The target is a DUF721 domain-containing protein from Nitrospinota: MDKKLKKSSGRNWSEIRSVLFRSLPDEIFSKENQEEWLVYHWNLVVGKEISGVSSIDKMSRGILHVRVKGKEWVPVLDRLKMKIIQEINSRAGEQLLNGIVFKAVA

The starting design is a 63-residue minibinder: SLEELEERKEFTEELIEGFEGEEKSPESSKRMKRIYRTAIPIAKNFLRRVLEAIEREKRRLAQ

The predicted pose of the binder on its target:
Amino acid sequence: MDKKLKKSSGRNWSEIRSVLFRSLPDEIFSKENQEEWLVYHWNLVVGKEISGVSSIDKMSRGILHVRVKGKEWVPVLDRLKMKIIQEINSRAGEQLLNGIVFKAVA
Amino acid sequence: SLEELEERKEFTEELIEGFEGEEKSPESSKRMKRIYRTAIPIAKNFLRRVLEAIEREKRRLAQ
Repeated sequence: MDKKLKKSSGRNWSEIRSVLFRSLPDEIFSKENQEEWLVYHWNLVVGKEISGVSSIDKMSRGILHVRVKGKEWVPVLDRLKMKIIQEINSRAGEQLLNGIVFKAVA
Repeated sequence: SLEELEERKEFTEELIEGFEGEEKSPESSKRMKRIYRTAIPIAKNFLRRVLEAIEREKRRLAQ
């Protein structure tokens, strides 16, 4: 159970990494914690309605891949994505994202 | 920087104006109007955060 990580998921990624990196190898925490952190902050940044129609697929080379239910959302989310990137990076305290790719599903 | 923040402000204002125009357009379907209505407050929240950042930076520079 990752209870101590649940409370820290309300913090930015840089803060979590700074605390844990001194004690443990970066690879053990970066993948799982980063994905959990991204899911949490994605939901906060885009709000309930968009969270209900989107899900994070993966992050690769600084590109966040997001699945979206309903192709009509894609052009609107594309126009929002630079601001979403800016907000997520601000919360992370670093340039975590370089881009977002939306893929319509179903 | 203050210049970078002012650029973000301008871009975000243009985004909001675009979404508001699309939401009011008779060419937008009922579903698209709902999507724009959802996006507008999100973009306005981005603008509010930029404005707060600009105000903080102006105070920092005045010291």

The site is mostly helical. The target's V45, V46, I50, W73, V76, L80 and I84 form a hydrophobic patch, bordered by the charged E49, E72, R79, K83 and E87. The binder lays its second helix across this patch, while its first helix runs past the target's R79 and K83.

All structures and outcomes here are computed rather than measured, with each effect judged by comparing predicted interfaces. Every trial modifies the best design so far, called the parent.

## Trial 1: R8Q

With R8Q, on the binder's first helix, the design ranks higher. Arginine and glutamine both only graze the target's K83 and Q86, and the binder's T12 loses its hydrogen bond to K83, so the contacts do not explain the gain. Removing a positive charge near a lysine may help. Q8 is carried forward.

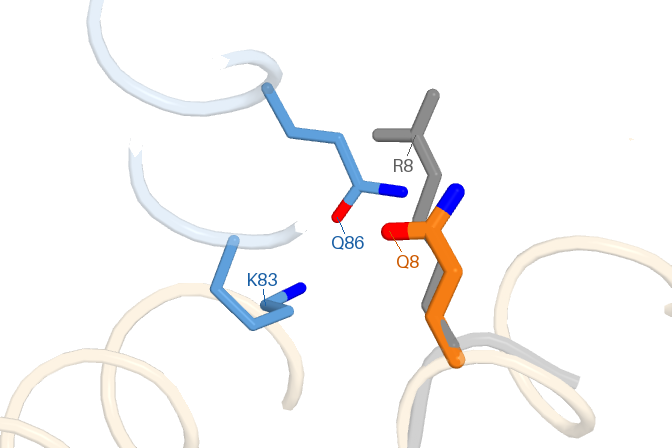
R8Q beside the target's K83 and Q86, with the old side chain in gray, the new one in orange and target residues in blue. Only one of the repeated predictions is pictured each time, with dashes for its possible hydrogen bonds; the discussion ignores those that don't recur across predictions.

## Trial 2: I42V

The modelled interface improves greatly with I42V, on the second helix. Isoleucine rests against the target's V46 and I50, whereas valine, one carbon smaller, keeps only V46. Touching less can evidently be better, perhaps because the smaller hydrophobic side chain lets the helix settle more comfortably. V42 joins the parent.

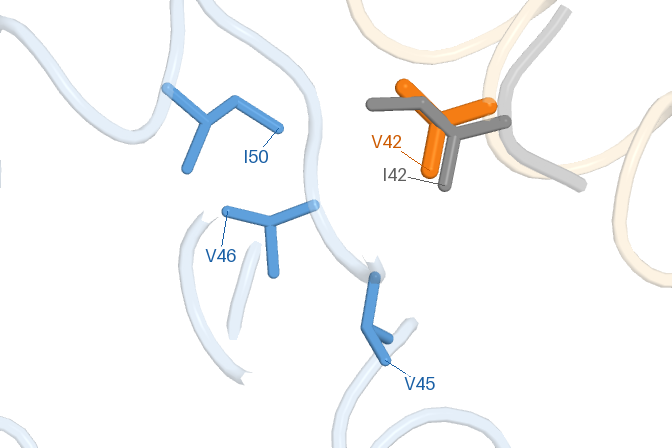
I42V with the target's V45, V46 and I50.

## Trial 3: A39G

A39G makes predicted binding much weaker. Either residue at this second-helix position only brushes the target's V76 and L80. The variant even adds a salt bridge from binder E22 to target R79 and packing from binder V42 to target L80. The likely cost lies elsewhere: glycine destabilizes helices, and losing the methyl group may leave a small void. Alanine stays.

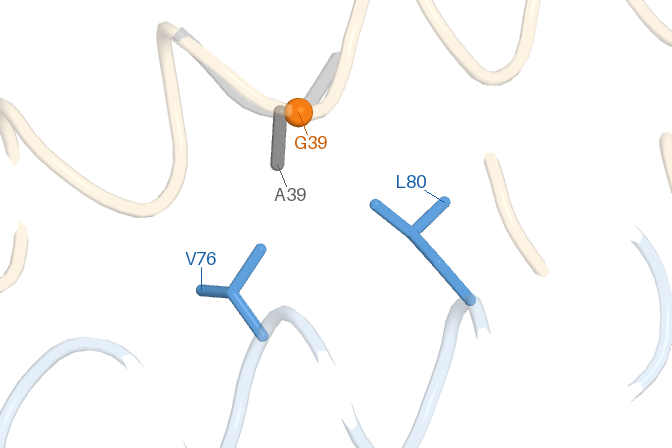
A39G near the target's V76 and L80.

## Trial 4: T38V

T38V, also on the second helix, ranks above the parent. Threonine hydrogen-bonds to the target's E49 and lies against E49 and W73. Valine has nearly the same shape, with a methyl in place of the hydroxyl, and it gives up the bond while touching I50 as well. Nonpolar packing seems to be worth more here than the polar link, and V38 is kept.

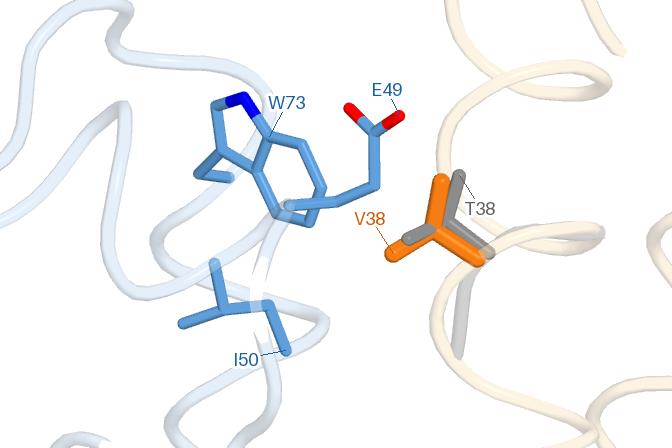
T38V among the target's E49, I50 and W73.

## Trial 5: Y36F/F46W

Together, the second-helix substitutions Y36F/F46W make the modelled interface deteriorate sharply. Binder position 36 still meets the target's V76 without its hydroxyl. Tryptophan at 46 retains phenylalanine's target neighbours, V45, L80, K83, I84 and E87, and adds a hydrogen bond to the backbone of V45.

Elsewhere, binder E22 gains a salt bridge to target R79, but binder F11 comes away from target K83. The larger ring may disturb the fit, although neither substitution can be blamed separately. Both are dropped.

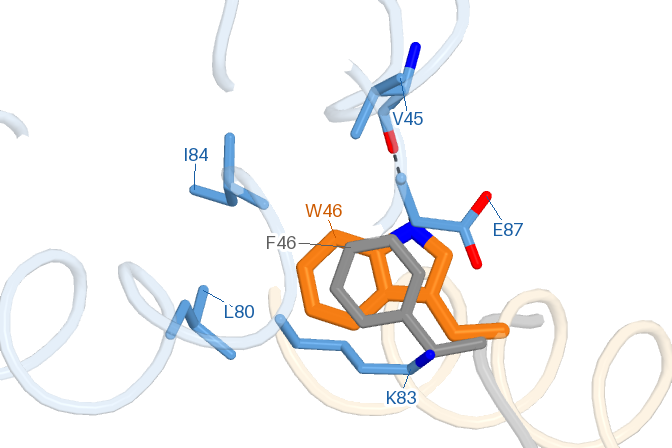
F46W with the target's V45, L80, K83, I84 and E87.

## Trial 6: R31E/R34P

R31E/R34P leaves predicted binding about the same. Early in the second helix, the binder's R31 leans on the target's E72 and forms a salt bridge with it, while E31 finds no lasting partner. Position 34 has no stable target contact as either arginine or proline. The bridge looks dispensable, and the proline may be tolerated because it sits near the start of the helix. The parent is retained.

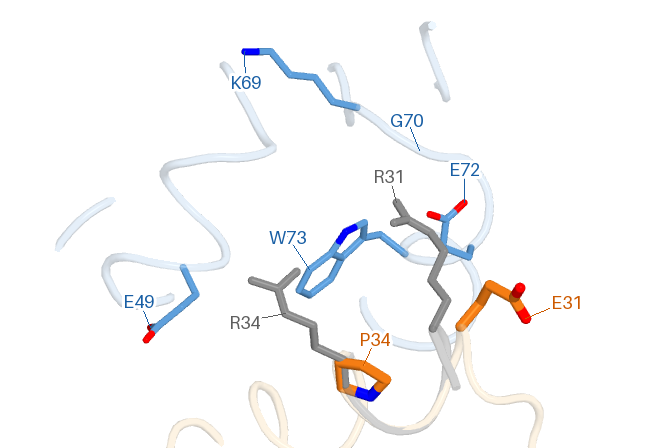
R31E/R34P with the target's E49, K69, G70, E72 and W73.

## Trial 7: E22K/R49I

The design carrying E22K/R49I ranks far lower. On the first helix, E22 lightly touches the target's R79, but K22 forms salt bridges with the target's E35 and E36, and the binder adopts a different pose. On the second helix, isoleucine loses the packing and salt bridge that R49 makes with the target's E87.

The charge reversal may draw the binder toward another acidic patch, though the two substitutions are not separated here. Neither is kept.

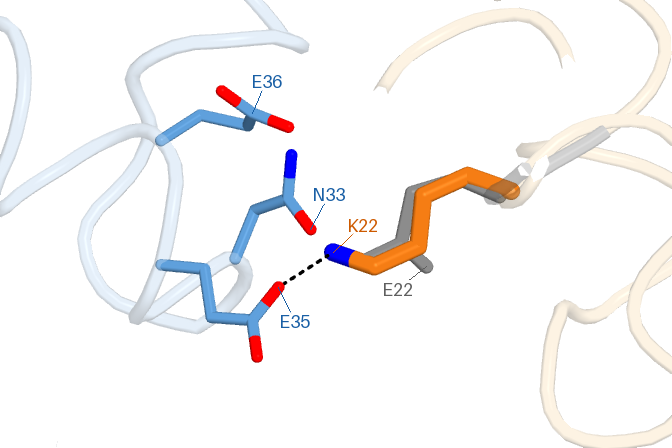
E22K with the target's N33, E35 and E36, the old binder laid onto the new pose.

## Trial 8: E22D/V50D

Predicted binding is stronger with E22D/V50D. In the parent, binder E22 and V50 only skim the target's R79 and K83, respectively. The aspartates, one on each helix, turn those glancing contacts into salt bridges. Binder T12 also recovers its hydrogen bond to target K83, while binder R49 stops packing against target E87.

Matching this basic edge of the site with acids plausibly explains the gain, but the credit belongs to the pair. Both are carried forward.

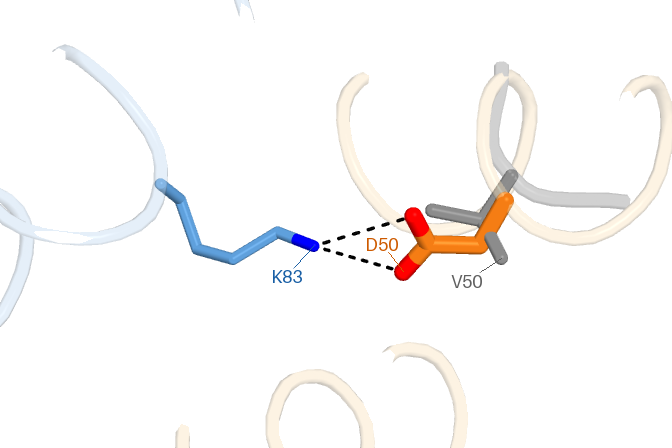
V50D beside the target's K83.

## Trial 9: R49K

R49K has no clear effect on the ranking. Lysine preserves the second helix's salt bridge to the target's E87 and adds packing against it, but also sits near the like charge of the target's R91. These effects may cancel, or the position may matter little. The parent keeps arginine.

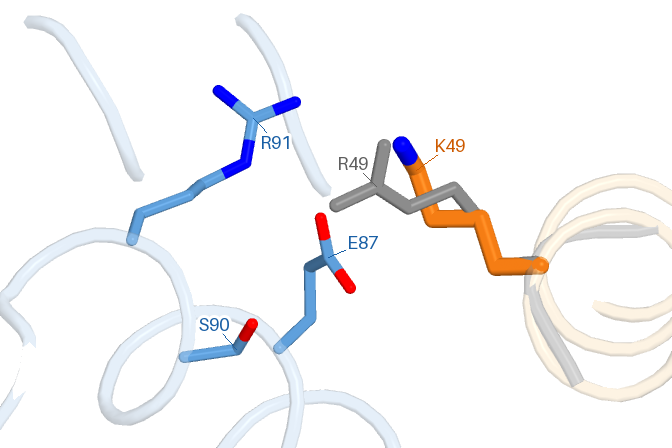
R49K with the target's E87, S90 and R91.

## Trial 10: R49A

Cutting the same side chain back with R49A leaves the modelled interface about as good as before. Alanine hardly reaches the target's E87 and cannot form a salt bridge, which suggests that this bridge contributes little. It also points suspicion toward E22K in trial 7, although that trial has a different parent and isoleucine at 49. R49A is not adopted.

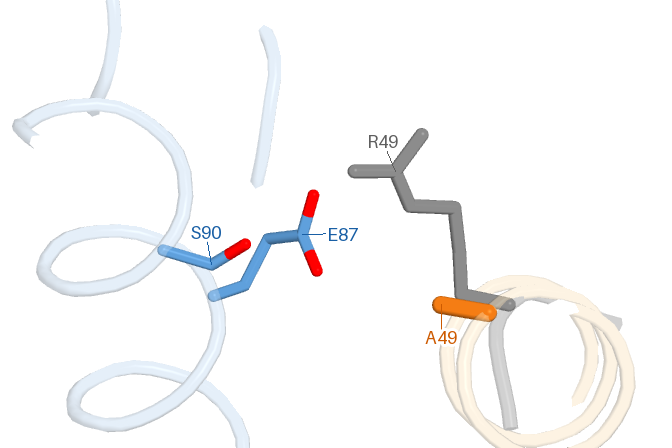
R49A near the target's E87 and S90.

## Trial 11: L15E

L15E, on the first helix, weakens predicted binding. Leucine nestles against the target's R79 and L80, whereas glutamate keeps only a faint contact with R79. An acid beside an arginine might look attractive, but no salt bridge appears. The position seems to need a nonpolar side chain to cover L80 and the arginine's hydrocarbon stem, and leucine stays.

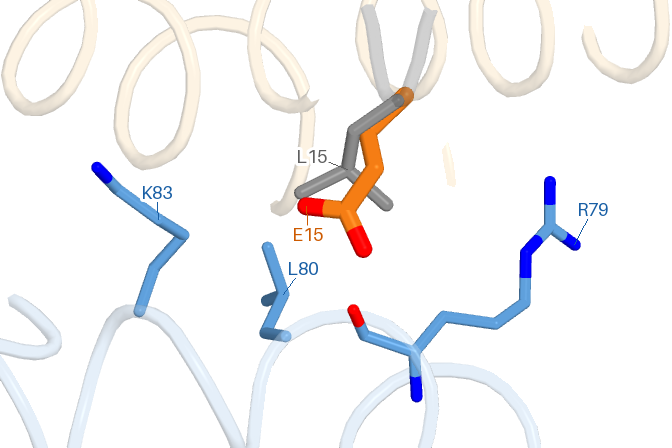
L15E with the target's R79, L80 and K83.

## Trial 12: R31E

On its own, R31E ranks level with the parent. Glutamate still lies against the target's E72, but the salt bridge gives way to a close pair of negative charges. Tolerance of that reversal agrees with trial 6, possibly because water screens charges at this end of the site. The parent is unchanged.

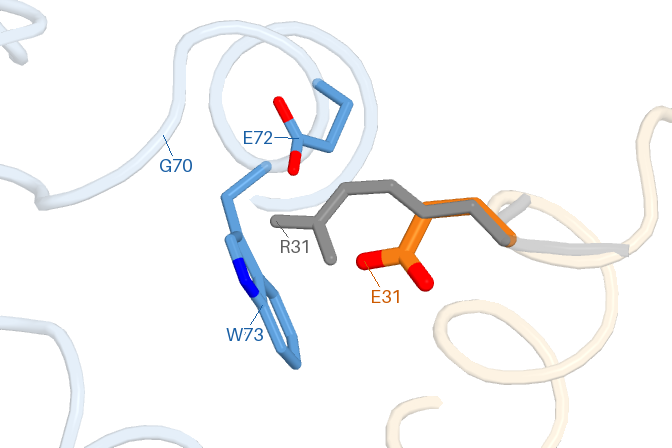
R31E beside the target's G70, E72 and W73.

## Trial 13: F19Q

The modelled interface deteriorates with F19Q. From the first helix, the phenylalanine ring covers the target's V76, R79 and L80. Glutamine loses V76 and only grazes the others. As at binder position 15, one turn away, a polar side chain appears unable to replace the hydrophobic packing. F19 remains.

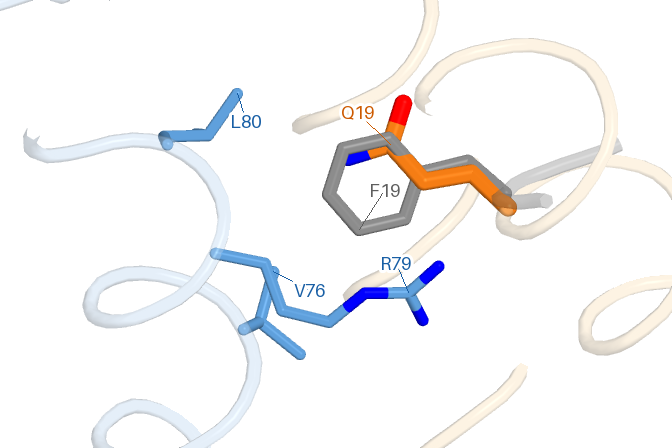
F19Q with the target's V76, R79 and L80.

## Trial 14: I35R

Predicted binding holds steady with I35R, on the second helix. Isoleucine contacts the target's E72, W73 and V76, and arginine keeps E72 and W73. Meanwhile, binder R31 loses its packing against target E72, and binder R49 gains packing against target E87. Arginine's long stem may stand in for part of the isoleucine, but the substitution is not carried forward.

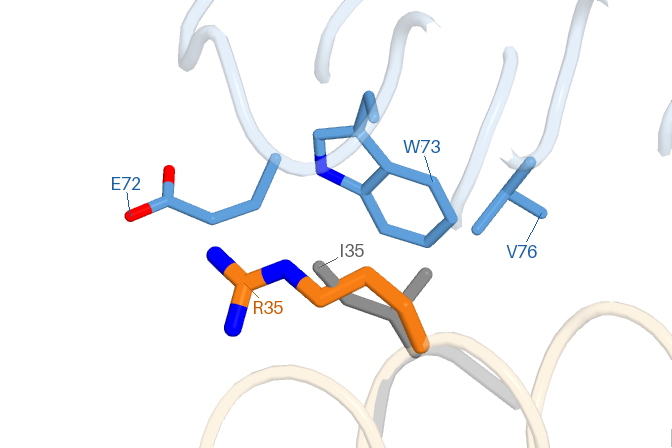
I35R among the target's E72, W73 and V76.

## Trial 15: V38I

V38I ranks about the same as the parent. Both side chains sit against the target's E49, I50 and W73, so the extra carbon finds no new partner. Taken with trial 4, this suggests that nonpolar character matters more here than exact size. Valine is retained.

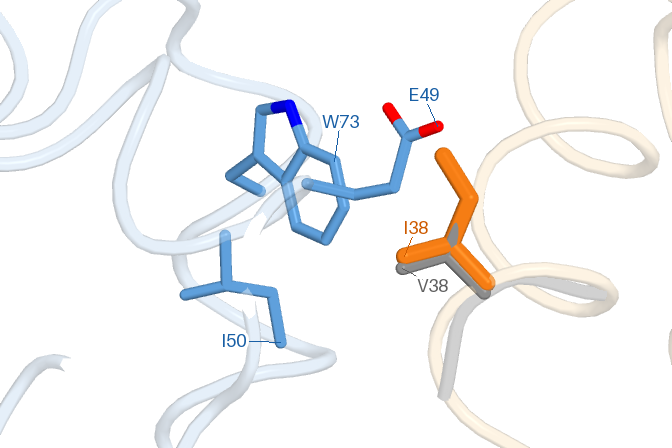
V38I with the target's E49, I50 and W73.

## Trial 16: R31F

With R31F, the modelled interface neither improves nor deteriorates appreciably. Phenylalanine rests on the target's E72 without arginine's salt bridge, and binder T12 and R49 pick up packing against target K83 and E87, respectively. Positive, negative and aromatic residues at position 31 all fare alike, so its chemistry appears to count for little. The parent keeps R31.

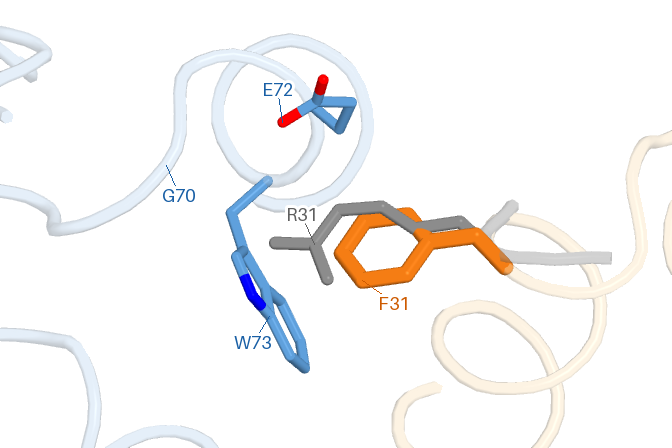
R31F near the target's G70, E72 and W73.

## Trial 17: F19E/I35V

F19E/I35V ranks lower than the parent. Glutamate at 19 loses the target's L80 and only brushes V76 and R79. Valine at 35 keeps isoleucine's contacts with the target's E72, W73 and V76, and binder R49 gains packing against target E87. Given the F19Q result, losing the ring is the likelier cause, though this trial does not isolate it. Both substitutions are discarded.

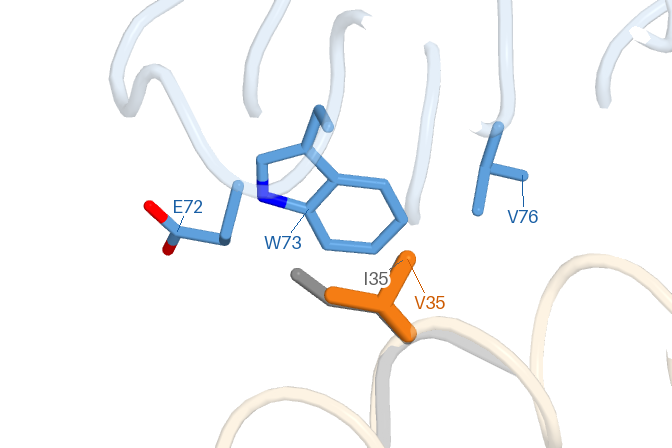
I35V with the target's E72, W73 and V76, the old binder laid onto the new pose.

## The final design

The best design overall comes from trial 8 and carries R8Q/E22D/T38V/I42V/V50D. It ranks far higher than the starting design, and its interface is predicted with confidence.

Its sequence is: SLEELEEQKEFTEELIEGFEGDEKSPESSKRMKRIYRVAIPVAKNFLRRDLEAIEREKRRLAQ

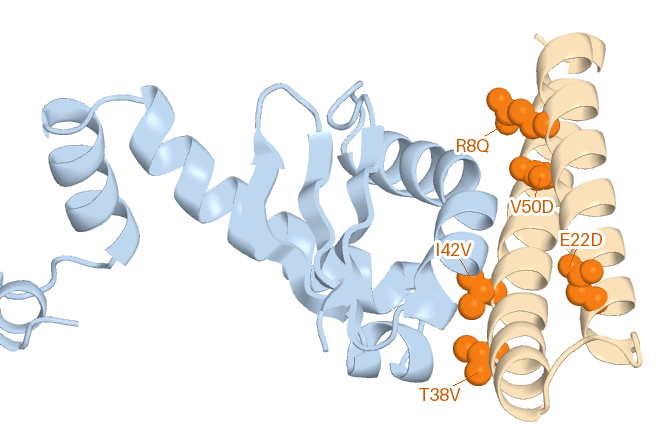
The whole final complex, with the target in pale blue, the binder in pale orange and the side chains that differ from the start as orange spheres.

## What this target wants

The predictions favor a closely fitted hydrophobic core. On the binder's first helix, L15 and F19 cover the area around the target's R79 and L80. On the second, valine is much preferred to isoleucine at 42, either of the two suits 38, and alanine is far better than glycine at 39. The binder's Y36 rests on the target's V76, and its F46 spans the target's V45, K83, I84 and E87.

Around that core, charge seems to matter most along the target's basic edge. The predictions favor the pair of aspartates at binder positions 22 and 50, facing the target's R79 and K83, and glutamine over arginine at binder position 8. The salt bridges from binder positions 31 and 49 to the target's E72 and E87 appear optional, and binder position 35 accepts arginine as well as isoleucine.

The changes to avoid in the binder, as modelled, are polar residues at 15 or 19, glycine at 39, and the combinations Y36F/F46W and E22K/R49I. Several of these create a new hydrogen bond or salt bridge and still rank far lower, so the predictions favor adding polar contacts only while preserving the helices, the pose and the hydrophobic fit.